Side-chain recognition between a nanobody and NifZ

The target is the nitrogen fixation protein NifZ from a Rhodocyclaceae bacterium, or possibly one domain of it: MDESRFRIGEMVFASARILNDGGLPDLALDAVIAEAGSKGVVVRCGHLAELPDAEVFLVRFEDAGGTLGPPVGCLAEELASAPPA

The starting nanobody is: EVQLVESGGGLVKPGGSLRLSCAASGFTISNRLLAWFRQAPGKEREFVSAIYRSGITKYADSVKGRFTISRDNAKNSLYLQMNSLRAEDTAVYYCAAHQGYPRGSNIDSDSFYWGQGTLVTVSS

Backbone model:
């Protein structure tokens, strides 16, 4: 079943590698934010201002030590409810 | 500096086709949300199509099956192939690139870089 929406506090996983598209100005453009399968927690839900039908989730991904990083904007299709198989 | 320049607009009869191009400079398009919007006279700007950084494409219901969004990373360009054009497709078409997903809780403050637009007129 295809998961298209998540809730605040939900544990999610990156479905593919996520790169910085410029939204994290303290990181280099195209720096890796999360590898495929990275675990994180949803901290906010919303939509893009110019594309109201596009759901966006702010996710804090865990680093290697389990510490949550900064919130990162993700599209629904960039996240999964379970780790990739 | 970031710049988007649309081209390919013009006058076409109903049922005809046009291909719009958008050349980007100052950034690479390959890792960005890219979109086409349009604005008909006297109407609000409306969404036409998007291509997400994942490669997934989205279309407004009014253009599904007739319009195709694509990008060419080697040319740093975005395209919109418009087939089976109708009078109601008449509008100024704008290329847009998302500036990046906002950091922190500020989703509502996201924004796009915009081109200047190219006019498409579909008329008998």

The site on NifZ centres on strands bearing Arg44, Gly46, Val56, Leu58 and Val72 through Cys74. Target loops contribute Asp21 through Gly23, Leu48, Glu50, Leu51 and Leu75, and a helix carries Glu77 and Glu78. The surface thus mixes hydrocarbon with acidic groups. Numbering is sequential along each chain and follows no antibody scheme.

At the start, the nanobody's CDR2 lies by target Leu75, Glu77 and Glu78, its CDR3 spreads over the strands and nearby loops, and its framework residues Phe37 and Phe47 meet target Leu51. All structures and outcomes here are computed, not measured. Each candidate makes one change to the incumbent, the best design so far, and is compared with it.

Asn106Tyr, in CDR3, leaves predicted binding unchanged. The asparagine has no persistent partner on the target, and the tyrosine candidate cannot be placed reliably, so there is little to interpret. The starting design remains the incumbent.

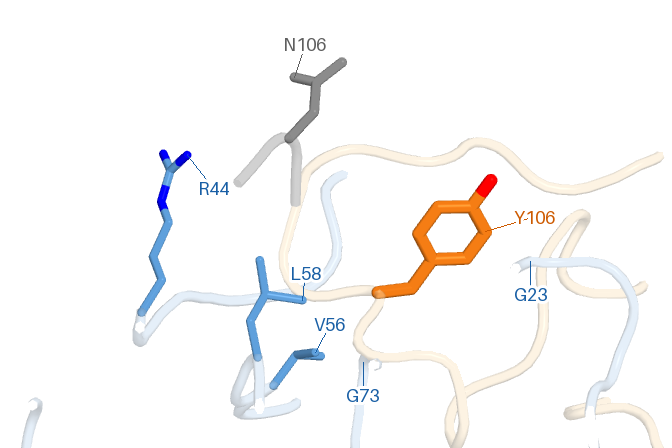
Asn106Tyr, overlaid on the earlier design's pose, with the old side chain gray, the new one orange, and target Gly23, Arg44, Val56, Leu58 and Gly73 blue. Here and below, any dashes link polar atoms that lie close in one sampled model; the text follows the consensus of the predictions, so the two can differ.

His98Ile, also in CDR3, ranks about the same as the incumbent. Both side chains only graze target Leu48, so the more hydrophobic residue finds little to cover. Binder Leu33 gains contact with target Leu51 without evident benefit, and histidine stays.

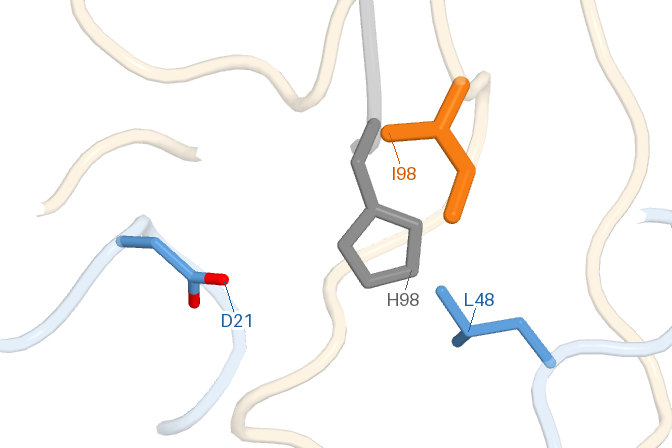
His98Ile with target Asp21 and Leu48.

With Gly100Tyr in CDR3, predicted affinity is essentially level. Glycine brushes target Asp21 and Gly23, while the tyrosine ring finds no lasting contact. Binder Leu33 settles against target Leu48 and Leu51, but the change is not kept.

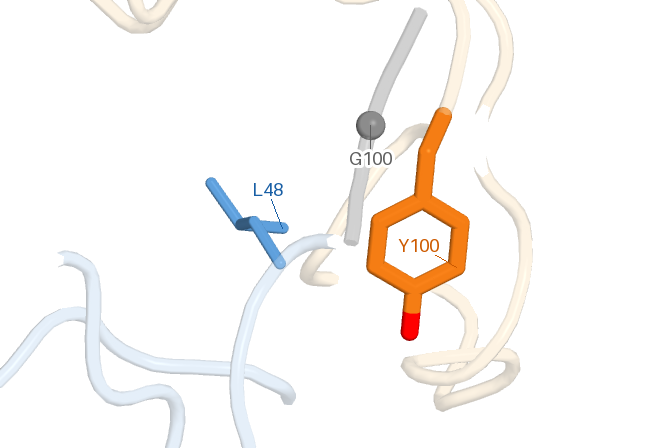
Gly100Tyr with target Leu48, the old binder overlaid on the new pose.

Arg53Ser, in CDR2, is predicted to improve binding. Arginine forms salt bridges with target Asp21 and Glu78 and a hydrogen bond to the Gly73 backbone, whereas serine scarcely reaches Asp21. Elsewhere, binder Leu33 and Ile107 gain target Leu48, while binder Ile56 leaves target Glu77 and Ile107 leaves target Leu58. Losing polar bonds does not itself explain a gain; the smaller residue may let the loops seat differently. This candidate becomes the incumbent.

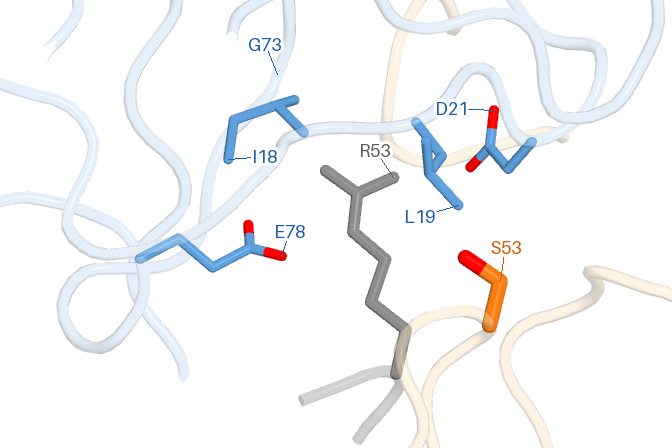
Arg53Ser with target Ile18, Leu19, Asp21, Gly73 and Glu78.

Tyr101Pro, in CDR3, ranks far worse. In the incumbent, the tyrosine lies along target Asp21, Gly22 and Gly23. Proline removes the aromatic ring and restricts the backbone, either of which could matter, but this candidate's placement is too uncertain to say. Tyrosine is retained.

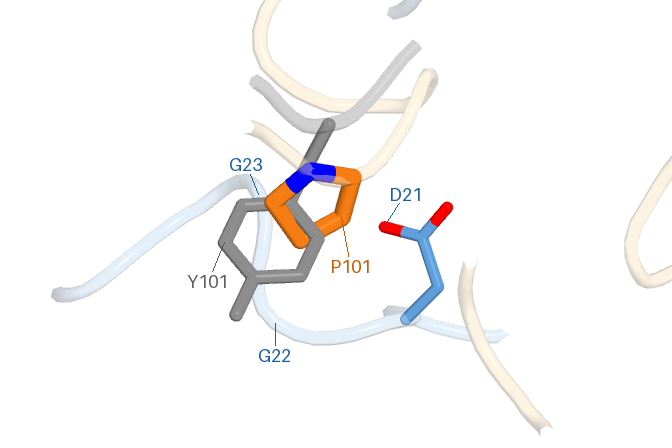
Tyr101Pro with target Asp21, Gly22 and Gly23.

Predicted binding is unchanged by Ile107Val in CDR3. Isoleucine rests on target Gly46, Leu48 and Val56, and valine, one carbon smaller, keeps only Val56. The extra reach appears dispensable in this setting, though the incumbent keeps its isoleucine.

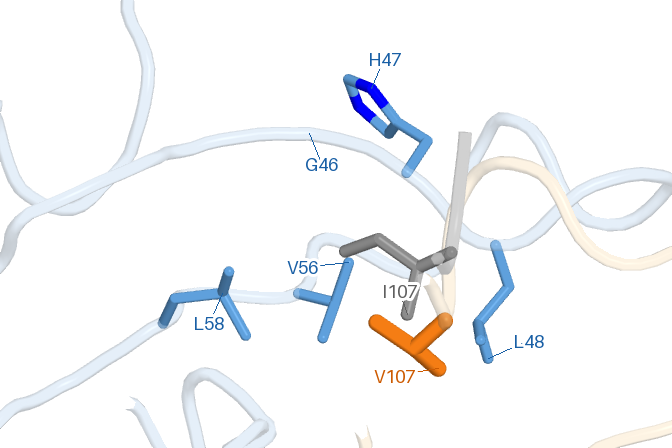
Ile107Val with target Gly46, His47, Leu48, Val56 and Leu58.

Ser111Tyr, in CDR3, makes no appreciable difference to predicted affinity. Either residue merely skims target Glu50, which suggests a peripheral position. Binder Ile107 loses its contact with target Leu48, and the change is set aside.

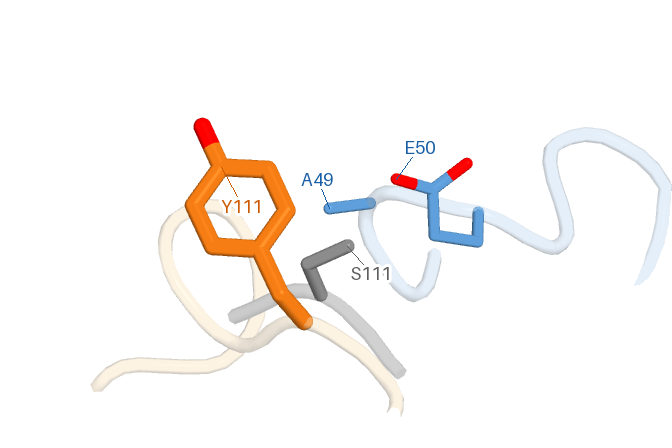
Ser111Tyr with target Ala49 and Glu50.

Pro102Phe, in CDR3, is predicted to improve binding greatly. Proline makes only glancing contact with target Asp21, Val56 and Gly73. Phenylalanine sits against Val56, Gly73, Cys74 and Leu75, and its backbone hydrogen-bonds to Asp21. The ring plausibly fills an underused nonpolar patch, and replacing proline also frees a backbone NH. Binder Ser53 now hydrogen-bonds to target Asp21 as well, while binder Asn31 gives up target Leu29 and Asp30. Phe102 is carried forward with Ser53.

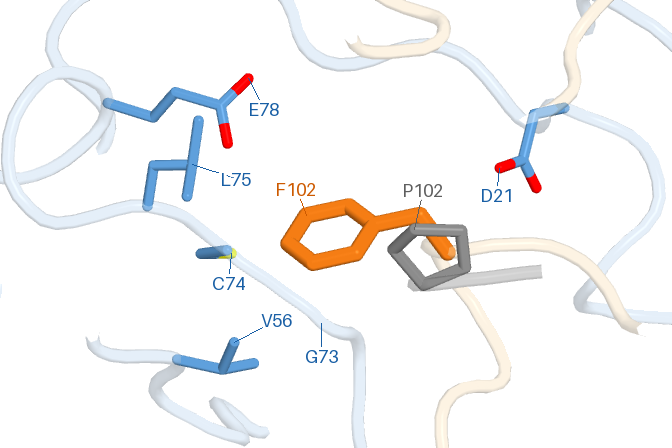
Pro102Phe with target Asp21, Val56, Gly73, Cys74, Leu75 and Glu78.

Predicted affinity is higher with Ser105Val in CDR3. Serine hardly engages target Leu48 and Leu58, whereas valine fits against Leu48, probably because a small hydrocarbon suits a leucine neighbour better than a hydroxyl does. Binder Phe37 gains target Glu50, although binder Ile107 and Asp110 shed some packing. Val105 joins the incumbent.

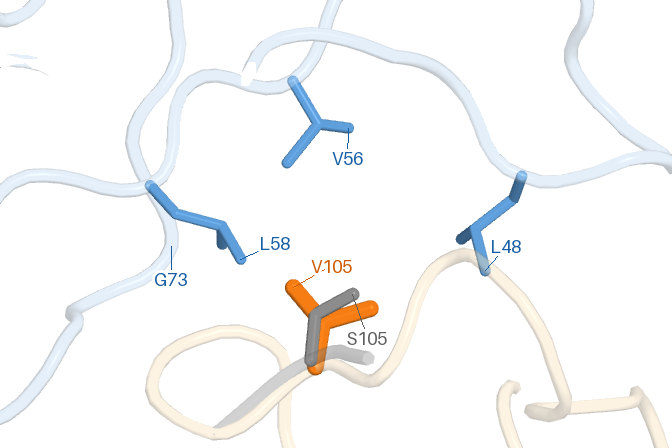
Ser105Val with target Leu48, Val56, Leu58 and Gly73.

Val105Trp, at the same position, sharply reduces predicted binding. Tryptophan keeps target Leu48 and adds Gly46, His47 and Val56. However, binder Ile107 loses target His47 and Val56, and binder Ser53 loses its hydrogen bond to target Asp21. The indole seems to take surface from a neighbour that already covers it. Valine stays.

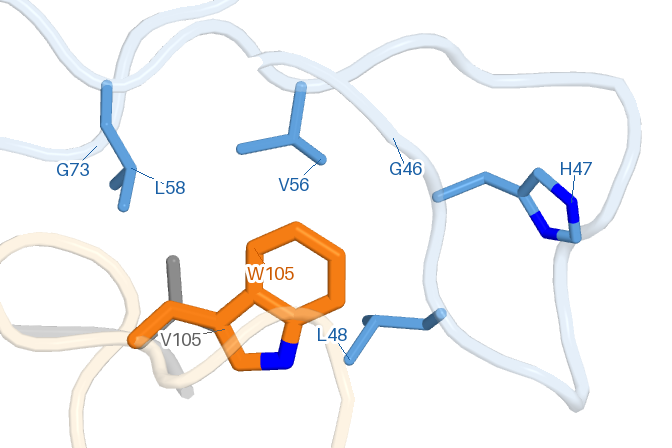
Val105Trp with target Gly46, His47, Leu48, Val56, Leu58 and Gly73.

Phe112Tyr, in CDR3, ranks worse. Phenylalanine lies against target Leu48, Glu50 and Leu51. Tyrosine instead contacts Ala49 and Glu50 and hydrogen-bonds to the Ala49 backbone. Leaving the leucines apparently costs more than this bond returns, even with a new salt bridge from binder Arg45 to target Glu50. Phenylalanine is kept.

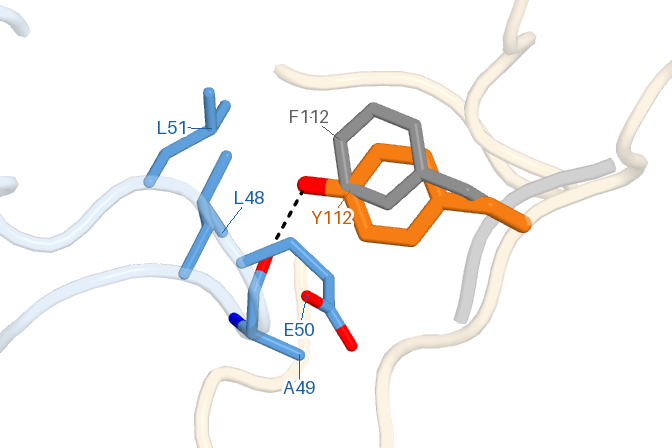
Phe112Tyr with target Leu48, Ala49, Glu50 and Leu51.

Phe102Tyr gives a much lower predicted affinity. The backbone bond to target Asp21 survives and a hydrogen bond to Glu78 appears, but the ring abandons Val56, Cys74 and Leu75, retaining only Gly73. Binder Ser53 also releases target Asp21. Satisfying the hydroxyl may draw the ring off its nonpolar seat, and the incumbent stands.

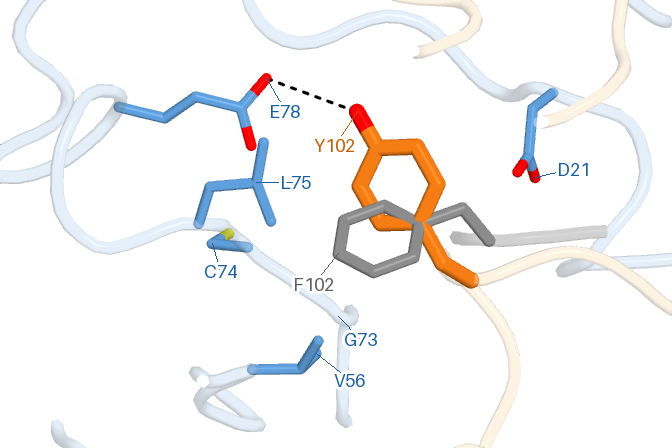
Phe102Tyr with target Asp21, Val56, Gly73, Cys74, Leu75 and Glu78.

Phe102Ile is predicted to impair binding severely. Isoleucine likewise preserves the backbone bond to target Asp21 and contact with Gly73 while missing Val56, Cys74 and Leu75, and binder Ser53 again parts from target Asp21. Hydrophobicity and the backbone bond therefore seem insufficient without the shape and reach of a phenyl ring. Phe102 remains.

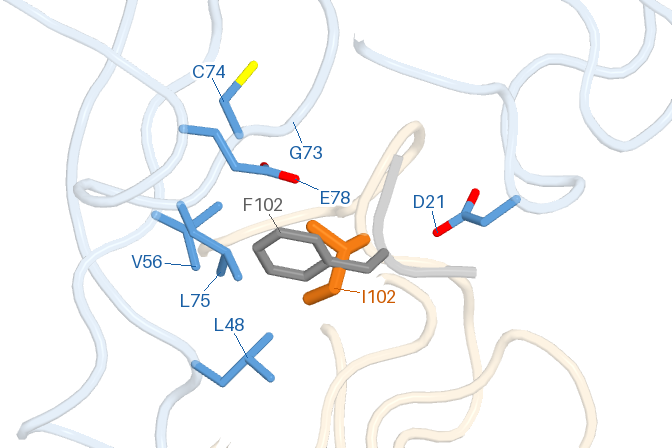
Phe102Ile with target Asp21, Leu48, Val56, Gly73, Cys74, Leu75 and Glu78.

Tyr52Ala, in CDR2, ranks far worse and is dropped. Tyrosine leans on target Leu75, whereas alanine barely reaches Leu75 or Glu78. Binder Leu33 moves onto target Leu75, but binder Ser53 loses target Asp21 and binder Phe37 loses target Glu50. The ring probably both covers the leucine and helps position the surrounding interface.

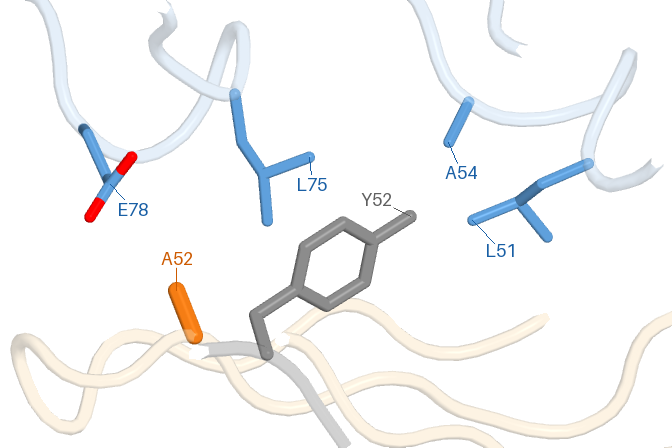
Tyr52Ala with target Leu51, Ala54, Leu75 and Glu78.

Tyr101Pro, now made alongside Phe102 and Val105, reduces predicted binding. Proline touches the same target residues as tyrosine, Asp21 through Gly23, but binder Arg103 loses its hydrogen bond to the backbone of target Leu19. The penalty is smaller than before and may reflect a constraint passed along the loop. Tyrosine again stays.

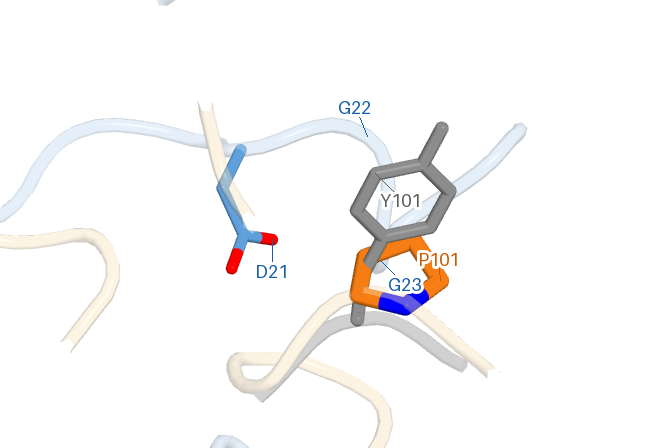
Tyr101Pro beside target Asp21, Gly22 and Gly23.

With Tyr101Arg, predicted affinity is far lower. Arginine leaves the target's Asp21 to Gly23 stretch for Ile18 and Val72, a hydrogen bond to the Gly73 backbone and a salt bridge with Glu78. Meanwhile binder Val105 and Ile107 lose target Leu48 and His47 respectively, and binder Asp110 comes close to the like charge of target Glu50. The new bonds seem to come at the expense of the wider fit, and the change is discarded.

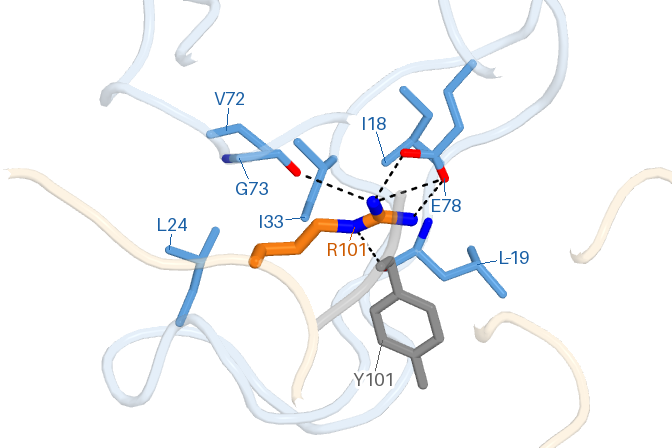
Tyr101Arg with target Ile18, Leu19, Leu24, Ile33, Val72, Gly73 and Glu78, the old binder overlaid on the new pose.

Tyr52Trp ranks level with the incumbent. Tryptophan maintains contact with target Leu75 and extends to Ala54, while binder Ser53 loses its hold on target Asp21. These effects may cancel. Read beside the alanine result, this suggests that either large aromatic residue can serve, and tyrosine is retained.

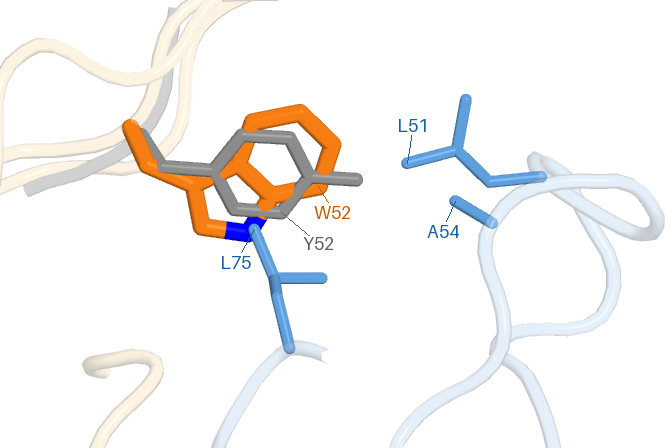
Tyr52Trp with target Leu51, Ala54 and Leu75.

Asp110Asn, in CDR3, is predicted to impair binding. Aspartate lightly touches target Leu48 and Glu50. Neutral asparagine settles onto Leu48, while binder Val105 loses that leucine and binder Ile107 loses target His47. The amide may be displacing more useful hydrophobic packing, and aspartate is kept.

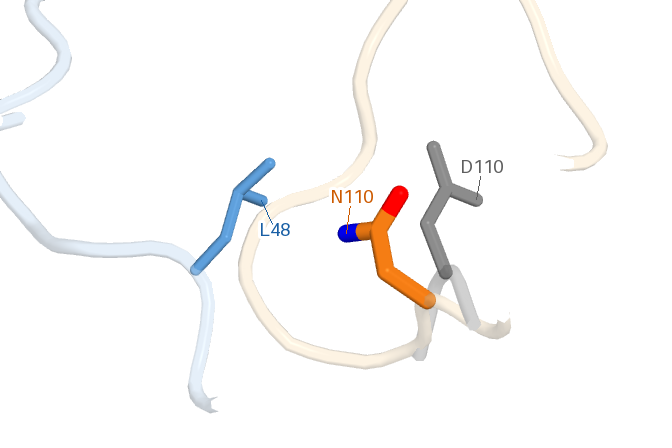
Asp110Asn with target Leu48.

The best design overall carries Arg53Ser, Pro102Phe and Ser105Val. It ranks far better than the start, and its interface is predicted with confidence. Its sequence is: EVQLVESGGGLVKPGGSLRLSCAASGFTISNRLLAWFRQAPGKEREFVSAIYSSGITKYADSVKGRFTISRDNAKNSLYLQMNSLRAEDTAVYYCAAHQGYFRGVNIDSDSFYWGQGTLVTVSS

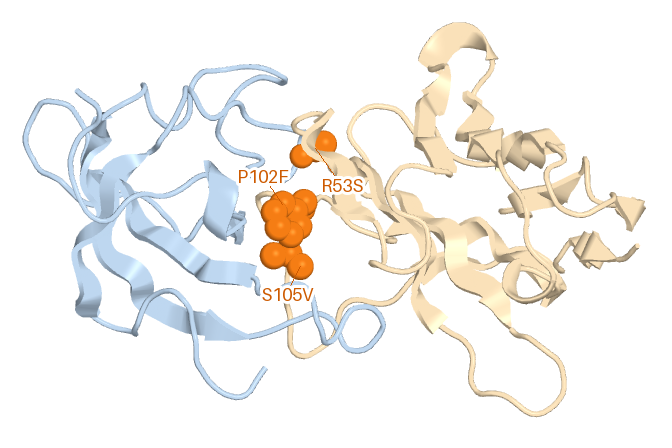
The final complex, with NifZ pale blue, the nanobody pale orange, and side chains that differ from the start shown as orange spheres.

The predictions favor a binder that covers the nonpolar parts of NifZ with closely fitted side chains. Chief among them is phenylalanine at binder position 102, over target Val56, Gly73, Cys74 and Leu75. They also favor a small hydrophobic residue at 105 against target Leu48, phenylalanine at 112 across target Leu48 and Leu51, a large aromatic at 52 on target Leu75, and tyrosine at 101 along target Asp21 to Gly23. Isoleucine or valine appears adequate at 107, on target Val56.

Among polar positions, serine is preferred to arginine at binder position 53, beside target Asp21, and aspartate to asparagine at 110. In the final model, binder Arg103 engages target Asp21, Gly73 and Glu78, the original partners of binder Arg53, while binder Lys58 and Asp108 form salt bridges with target Glu77 and Arg44 respectively. No candidate isolates the contributions of Arg103, Lys58 or Asp108.

The predictions disfavor a ring hydroxyl at binder position 102 or 112, isoleucine at 102, tryptophan at 105, alanine at 52, and proline or arginine at 101. The changes tried at 98, 100, 106 and 111 offer no computed advantage. On this surface, a new hydrogen bond or salt bridge is not expected to repay the loss of well-placed hydrophobic packing.